The target is a ferroxidase, or possibly one domain of it, from an insect of the group Neoptera. The site spans its helical N-terminal region and a patch of strands and loops farther along the chain. The starting binder is a 64-residue miniprotein with three helices.

Target sequence: MKYRLELLRDQLFVASLSRKLSICTGPLYVPAEGIEPVVFEKICSETLESLFEYFEELIDQSPQLKGADITFSDGVLTVALGSNYGTYVINRQTPNKQIWLSSPISGPKRYDLELKNGGYWVYKHDGVSLHNLLQNEISKIVDNVDFKSCAHSVV

Starting binder: MKLKLTPEQQKMFDEADEAVENGDYLEFLKILNKLYNSLDSKNQEILWEFYEIWWEYFNKRRKQ

In silico complex, binder last:
């Protein structure tokens, strides 16, 4: 099966024209402003470390996730839940002061840091936080999931 | 509408294309991230839109 980017690039041109003609009211995406780099790095690191530890705990305690694999290196958290559930990738994106998510269920999202309430991560298009999205999706796989226990999880 | 890439950026795009062909999703994401960070904000948005469309196309076929 061939998924050549050049073939998709031609289809992207057509799809881009269609999207341009029906431009939604969502903001042109602009990097988060006014956040000091050291503040971003601290909150982002705490977020990813806390998520890593919590996912480790969930995998260890959940028979449904036996054989799952989790890695965290260089700001990239990879949660491989197997062929039945897919792989989550959550990574630091320092130049944009964001966390990026690749969800096997809902796809790629870019999260901005909202400094209110000690800091949390929000997807500006729908206002749903990173941890709330994970709560909704992971709770369909395992019971007793509580991402609110993680650092910087305030909705 | 079209990404305007330097020769180095085009090489990264071609390498990402090879990663997709080889089924190496994590390598694709790594290269995509590097390419994204090398672009101006306008081209970053075009590349992100491309990534969203690619995910829909690629992931839909994997799940079905």
């Amino acid at each position: 099966m061939k998924y050549r980017l050049e073939l998709l690039r031609d289809q992207l041109f057509v799809a881009s024209l269609s999207r341009k003609l029906s431009i939604c009211t969502g903001p042109l995406y602009v990097p988060a402003e006014g956040i000091e780099p050291v503040v971003f790095e601290k909150i982002c690191s705490e977020t990813l470390e806390s998520l890593f530890e919590y996912f480790e705990e969930l995998i260890d305690q959940s028979p449904q996730l036996k054989g799952a694999d989790i890695t965290f290196s260089d700001g990239v958290l990879t949660v491989a839940l197997g062929s039945n559930y897919g792989t989550y990738v959550i990574n630091r994106q320092t130049p944009n002061k964001q966390i990026w998510l690749s969800s096997p269920i809902s796809g790629p999202k870019r999260y901005d840091l909202e400094l209110k309430n000690g800091g949390y991560w929000v997807y500006k298009h729908d206002g749903v936080s990173l941890h709330n999205l994970l709560q909704n999706e992971i709770s369909k796989i395992v019971d007793n999931v509580d991402f609110k226990s993680c650092a910087h999880s305030v909705v | 509408m079209k990404l305007k890439l330097t020769p180095e950026q085009q090489k990264m795009f071609d390498e990402a294309d090879e990663a997709v062909e080889n089924g190496d999703y994590l390598e694709f994401l790594k290269i995509l991230n590097k390419l994204y960070n090398s672009l101006d904000s306008k081209n970053q948005e075009i590349l992100w839109e491309f990534y969203e469309i690619w995910w829909e196309y690629f992931n839909k076929r994997r799940k079905q």

Every structure and outcome here comes from computation, and none has been measured. Each mutant is built on the best design so far and compared with it. Changes always refer to the binder, and target residues are identified as such.

## Mutant 1

Problem: Binder Q44 grazes target N96, while W55 lies against the target's I105, S106, G107 and P108. What does Q44R + W55Y do?

Solution: The pair is predicted to be strongly deleterious and is dropped. The model cannot place the binder reliably. Tyrosine may cover too little of that loop, though the added arginine could also be responsible.

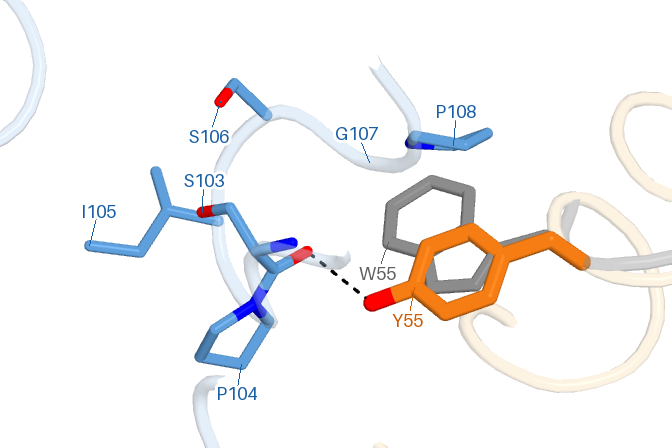
W55Y beside target residues S103 to P108, with the old side chain gray, the new one orange and the target blue. Here and below, any dashes link polar atoms that lie close in one sampled model; the text goes by what most predictions agree on, which may be fewer bonds.

## Mutant 2

Problem: Binder E21 rests on target K2 and L26 on target T78. Y36 leans on target W100 and hydrogen-bonds to target R110. How does E21D + L26V + Y36F compare?

Solution: It scores below the starting design, with no dependable pose. Two side chains get shorter and the third loses its hydroxyl, so lost reach and hydrogen bonding are plausible causes.

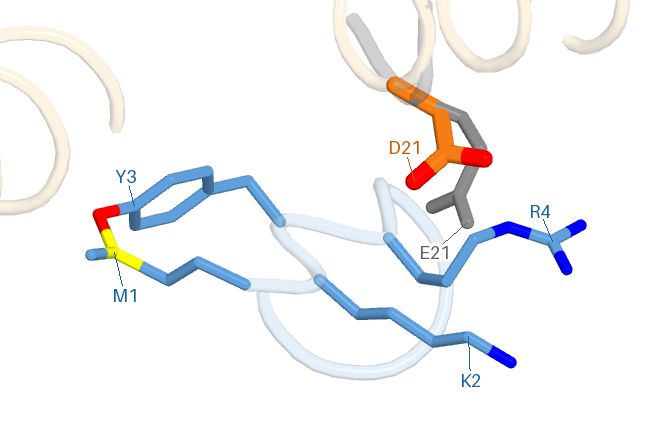
E21D, laid onto the earlier design's pose, near target M1, K2, Y3 and R4.

## Mutant 3

Problem: Binder N33 touches target W100, and W48 spans target W100, P108, K109 and R110. What follows from N33A + W48Y?

Solution: The mutant is predicted to bind more weakly, and its placement is uncertain. Both changes remove bulk beside target W100, which may leave that ring poorly covered.

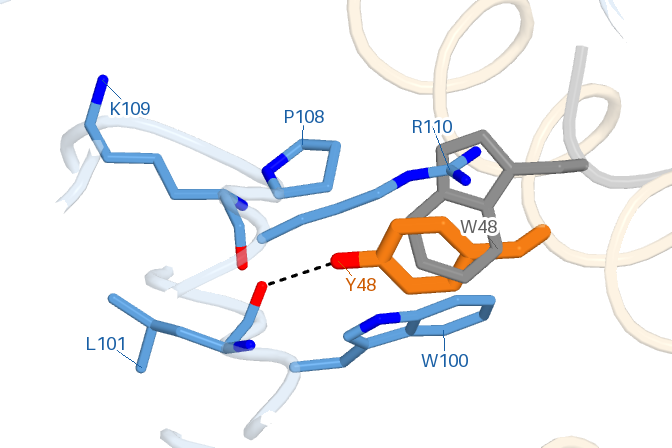
W48Y with target W100, L101, P108, K109 and R110.

## Mutant 4

Problem: Binder K2 has no regular partner, E45 touches target Y29 and forms a salt bridge with target R110, and Y57 sits on target Y3. Where does K2Y + E45D + Y57W land?

Solution: It ranks lower, so the starting design stays. D45 keeps the salt bridge but leaves target Y29, W57 moves to target L7, and the new tyrosine finds no partner. Binder Q44 gains a hydrogen bond to target N96, apparently too little to make up for the lost aromatic contacts.

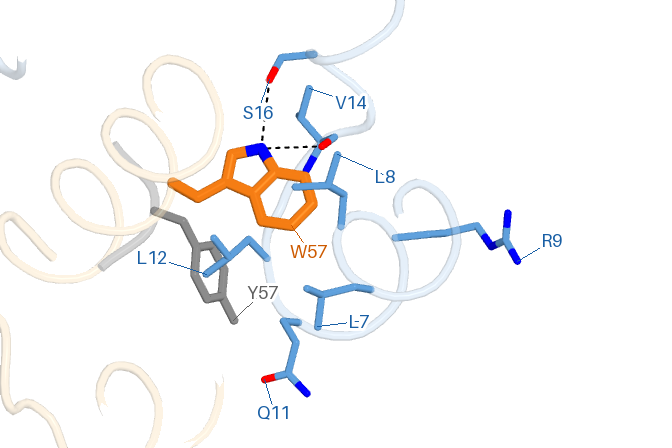
Y57W among target residues including L7, L8, Q11 and L12.

## Mutant 5

Problem: Binder L26 contacts target T78, N37 hydrogen-bonds to target Q93 and rests on target P95, and F50 just brushes target L12. What is the effect of L26P + N37A + F50L?

Solution: The set is predicted to be beneficial and is carried forward. The binder shifts, P26 and A37 make no lasting contact, and L50 settles on target L8. Binder Q10, E21 and F28 gain a hydrogen bond to target R9, a salt bridge with target R4 and packing on target L5, respectively.

Binder Y25, L29 and Y36 give up contacts with target S102, V89 and R110. A closer fit to the target's N-terminal region seems to outweigh those losses, but no single change can take the credit.

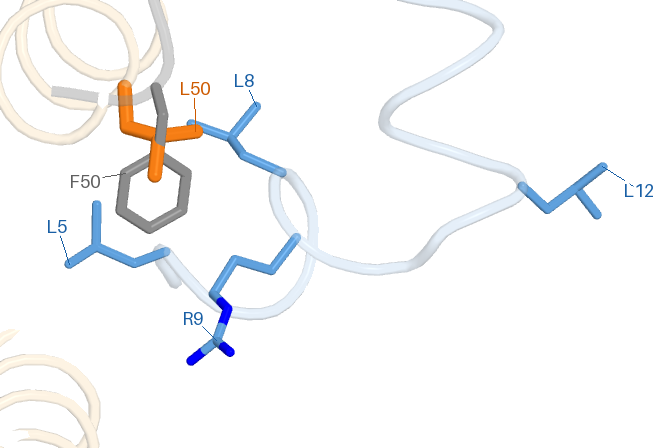
F50L next to target L5, L8, R9 and L12.

## Mutant 6

Problem: Binder K2 still lacks a partner, while N33 and E49 only skim target V89 and R110, respectively. How does K2R + N33M + E49G fare?

Solution: It scores above mutant 5 and becomes the best design so far. M33 packs against target V89 and S102, R2 stays free, and G49 remains marginal. Binder E45 loses a hydrogen bond to target N96, and W54 loses contact with target L5. Methionine's flexible, nonpolar chain should suit a valine neighbor, making it a likely contributor, though it is not tested alone.

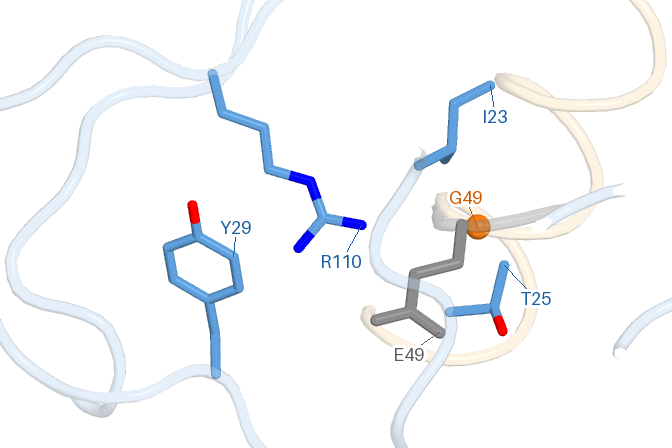
E49G near target I23, T25, Y29 and R110.

## Mutant 7

Problem: Binder W55 covers target I105 through P108, and F58 nestles against target Y3, L8 and F13. What happens with W55G + F58Y?

Solution: The mutant ranks far lower and is set aside. Neither new residue holds a steady contact. Glycine has no side chain to cover the loop and tends to loosen helices, while tyrosine's hydroxyl may fit badly among nonpolar neighbors.

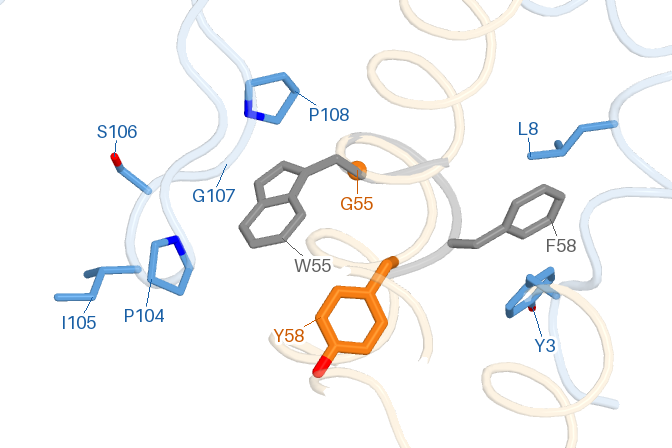
W55G + F58Y with target Y3, L8 and P104 to P108.

## Mutant 8

Problem: Binder F13 sits on target L5 and R9, and S41 grazes target Q93 and P95. E45 lies on target W100 and pairs with target R110. What does F13Y + S41D + E45M bring?

Solution: It is predicted to be about neutral, and mutant 6 stays. M45 keeps the packing but cannot form the salt bridge, and Y13 and D41 have no regular partners. Binder Y36 and F58 also slip off target W100 and L8. The contacts do not explain why these losses cost so little.

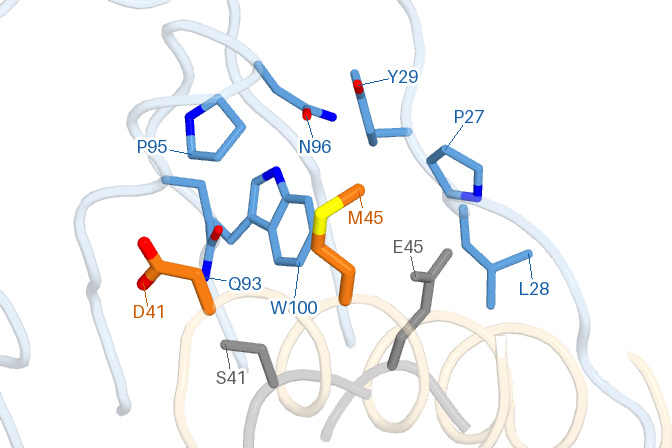
E45M + S41D near target residues including Q93, P95, N96 and W100.

## Mutant 9

Problem: Binder V20 lightly touches target Y3, R4 and L5. Y51 packs on target S102 and P108 and hydrogen-bonds to the serine. How does V20I + Y51I perform?

Solution: It is predicted to bind much more weakly. I51 retains only target P108, and I20 just brushes target Y3, although binder L50 and I53 pick up target L12. Isoleucine has neither tyrosine's reach nor its hydroxyl, so losing target S102 is a reasonable suspect.

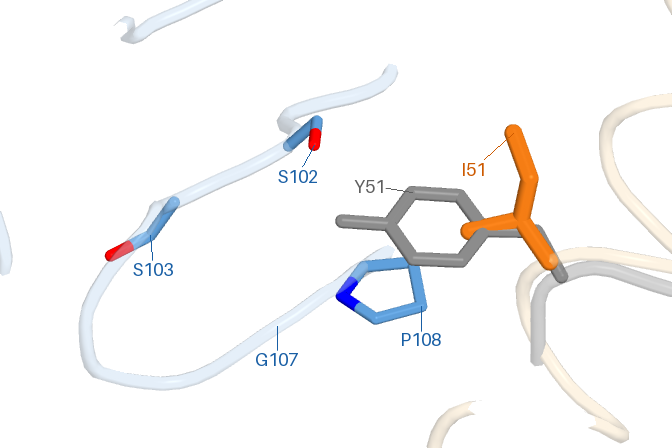
Y51I with target S102, S103, G107 and P108.

## Mutant 10

Problem: Binder D17 packs on target R4 and L5, forms a salt bridge with that arginine, and hydrogen-bonds to the backbone of target L5 and E6, close to the latter's like charge. Y51 holds target S102 and P108, and I53 touches target L17. What comes of D17E + Y51F + I53V?

Solution: It scores below mutant 6. The pose shifts, E17 pairs with target R9 instead, F51 keeps only target P108, and V53 loses contact. Binder F13 and F28 leave target L5, and E21 no longer packs on target R4. Aspartate's short reach may matter for those backbone bonds, and the missing hydroxyl could add to the cost.

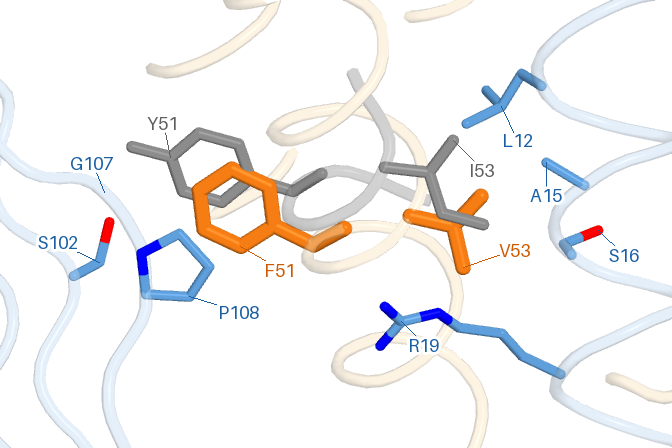
I53V + Y51F with target residues including L12, S16, S102 and P108.

## Mutant 11

Problem: Binder F28 contacts target L5, and L50 contacts target L8 and V14. E52 rests on target P108 and forms a salt bridge with target R110. What does F28M + L50R + E52K do?

Solution: It is predicted to be highly deleterious, and no trustworthy pose emerges. In the earlier arrangement, arginine would push a charge into a greasy patch and lysine would face the positive target R110. Either could be costly, as could losing the ring of F28.

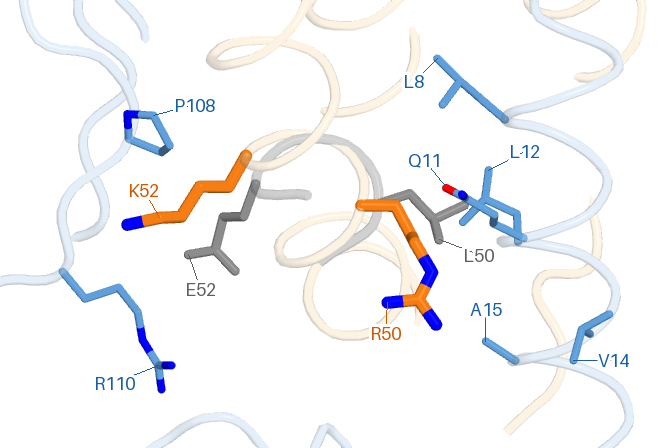
L50R + E52K with target residues including L8, V14, P108 and R110.

## Mutant 12

Problem: Binder V20 skims target Y3 to L5, N22 has no steady partner, and R61 grazes target Y3. Where does V20A + N22D + R61Y rank?

Solution: It ranks about level with mutant 6 and is not kept. Y61 packs on target Y3, while A20 and D22 stay clear. Binder E45 and W55 gain hydrogen bonds to target N96 and the backbone of target S106. These positions may be peripheral, or small gains and losses may cancel.

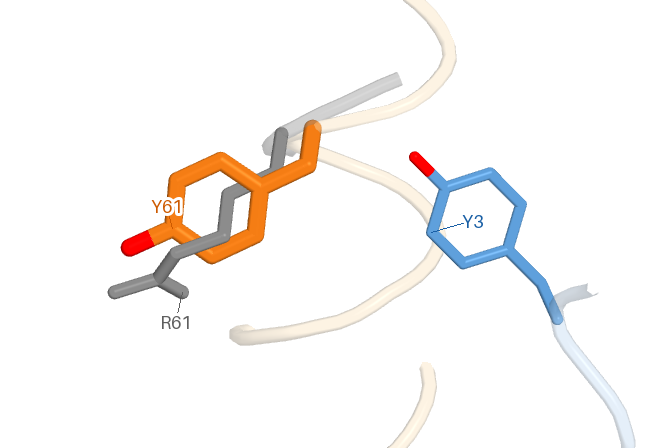
R61Y beside target Y3.

## Mutant 13

Problem: Binder M1 brushes target Q11, and A37 makes no regular contact. What is the effect of M1T + A37N, which restores the original asparagine?

Solution: The mutant is predicted to bind more tightly and becomes the best design so far. T1 makes a backbone hydrogen bond to target Q11, N37 grazes target V76, and binder E45 hydrogen-bonds to target N96. The added polar contacts may explain the gain, though a backbone bond does not require threonine.

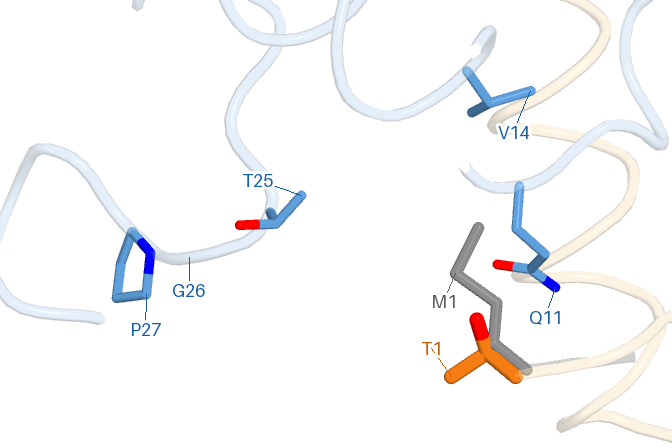
M1T near target Q11, V14, T25, G26 and P27.

## Mutant 14

Problem: Binder L32 skims target L5, Y51 engages target S102 and P108, and R62 lies on target Y3. How does L32M + Y51W + R62A compare?

Solution: It scores far below mutant 13. The binder shifts, W51 moves to target W100, A62 loses contact, and M32 stays marginal. New contacts form, including binder Y36 to target R110, but binder T1, F13 and M33 leave target Q11, E6 and V89. Like isoleucine and phenylalanine, tryptophan at position 51 loses the hydrogen bond to target S102, a possible common cause.

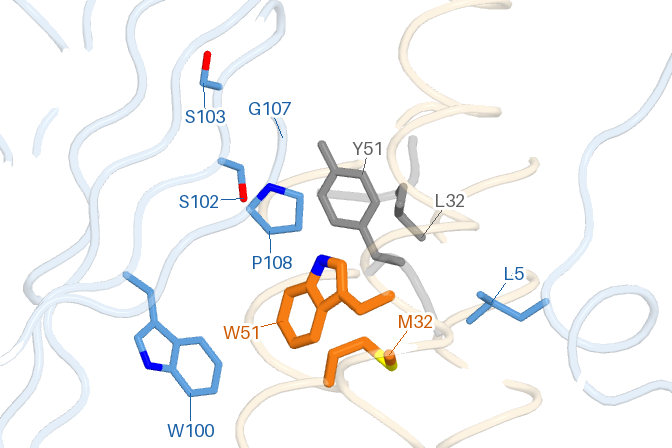
Y51W + L32M with target residues including L5, W100, S102 and P108.

## Mutant 15

Problem: Binder E21 hydrogen-bonds to the backbone of target M1 and pairs with target R4. W55 covers target I105 to P108 and hydrogen-bonds to the backbone of target S106. What follows from E21K + W55G?

Solution: The mutant ranks much lower. In a shifted pose, K21 has no partner, G55 only grazes target P108, and binder T1 and V20 leave target Q11 and Y3. A second large drop with W55G points to the tryptophan, though reversing the charge beside target R4 probably hurts too.

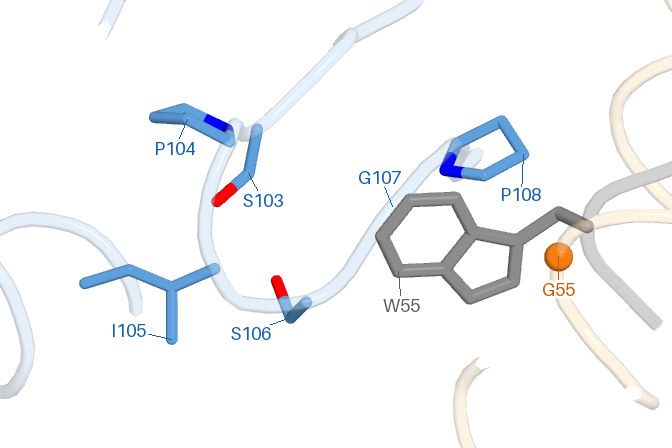
W55G against target residues S103 to P108.

## Mutant 16

Problem: Binder D17 engages target R4 and the backbone of target L5 and E6. L32 brushes target L5, and E52 contacts target P108 and R110. What does D17R + L32I + E52M do?

Solution: It is predicted to bind far more weakly, with no reliable placement, and is dropped. Two acids that paired with target arginines disappear together, and R17 may repel target R4 and cannot accept the backbone hydrogen bonds as aspartate does.

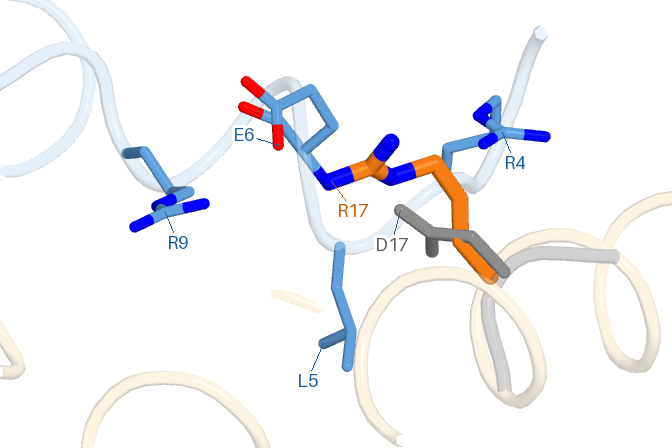
D17R, laid onto the earlier design's pose, with target R4, L5, E6 and R9.

## What this target wants

The best design overall is mutant 13, which carries M1T + K2R + L26P + N33M + E49G + F50L. It ranks far higher than the start, and its interface is predicted with confidence.

Final binder: TRLKLTPEQQKMFDEADEAVENGDYPEFLKILMKLYNSLDSKNQEILWGLYEIWWEYFNKRRKQ

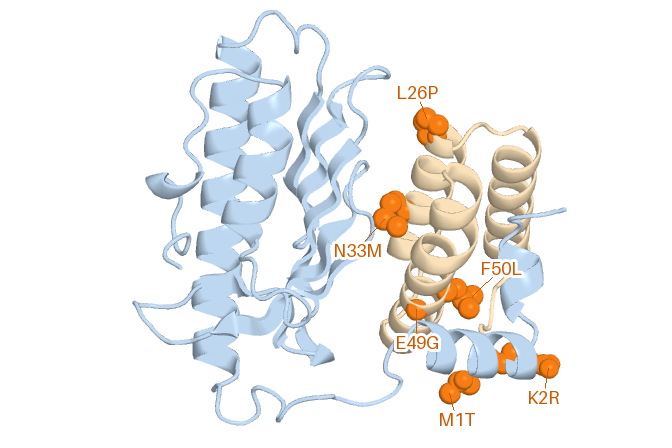
The whole final complex, with the target pale blue, the binder pale orange and side chains that differ from the start as orange spheres.

Since changes always come in groups, each preference is an inference. On the target's strands and loop, the predictions favor large aromatics: binder W48 across target W100 and P108, W55 over target I105 to P108, and Y51 with its hydroxyl at target S102. Binder M33 adds a nonpolar contact with target V89.

Around target Y3, L5, L8 and L17, they favor hydrophobic packing from binder F28, L50, I53, W54 and F58. They also favor acids facing arginines, with binder D17 and E21 at target R4 and binder E52 at target R110. Binder E45 joins that last pairing but appears more replaceable.

The predictions argue against shrinking either W48 or W55, replacing Y51, or putting positive charge at binder positions 17, 21, 50 or 52.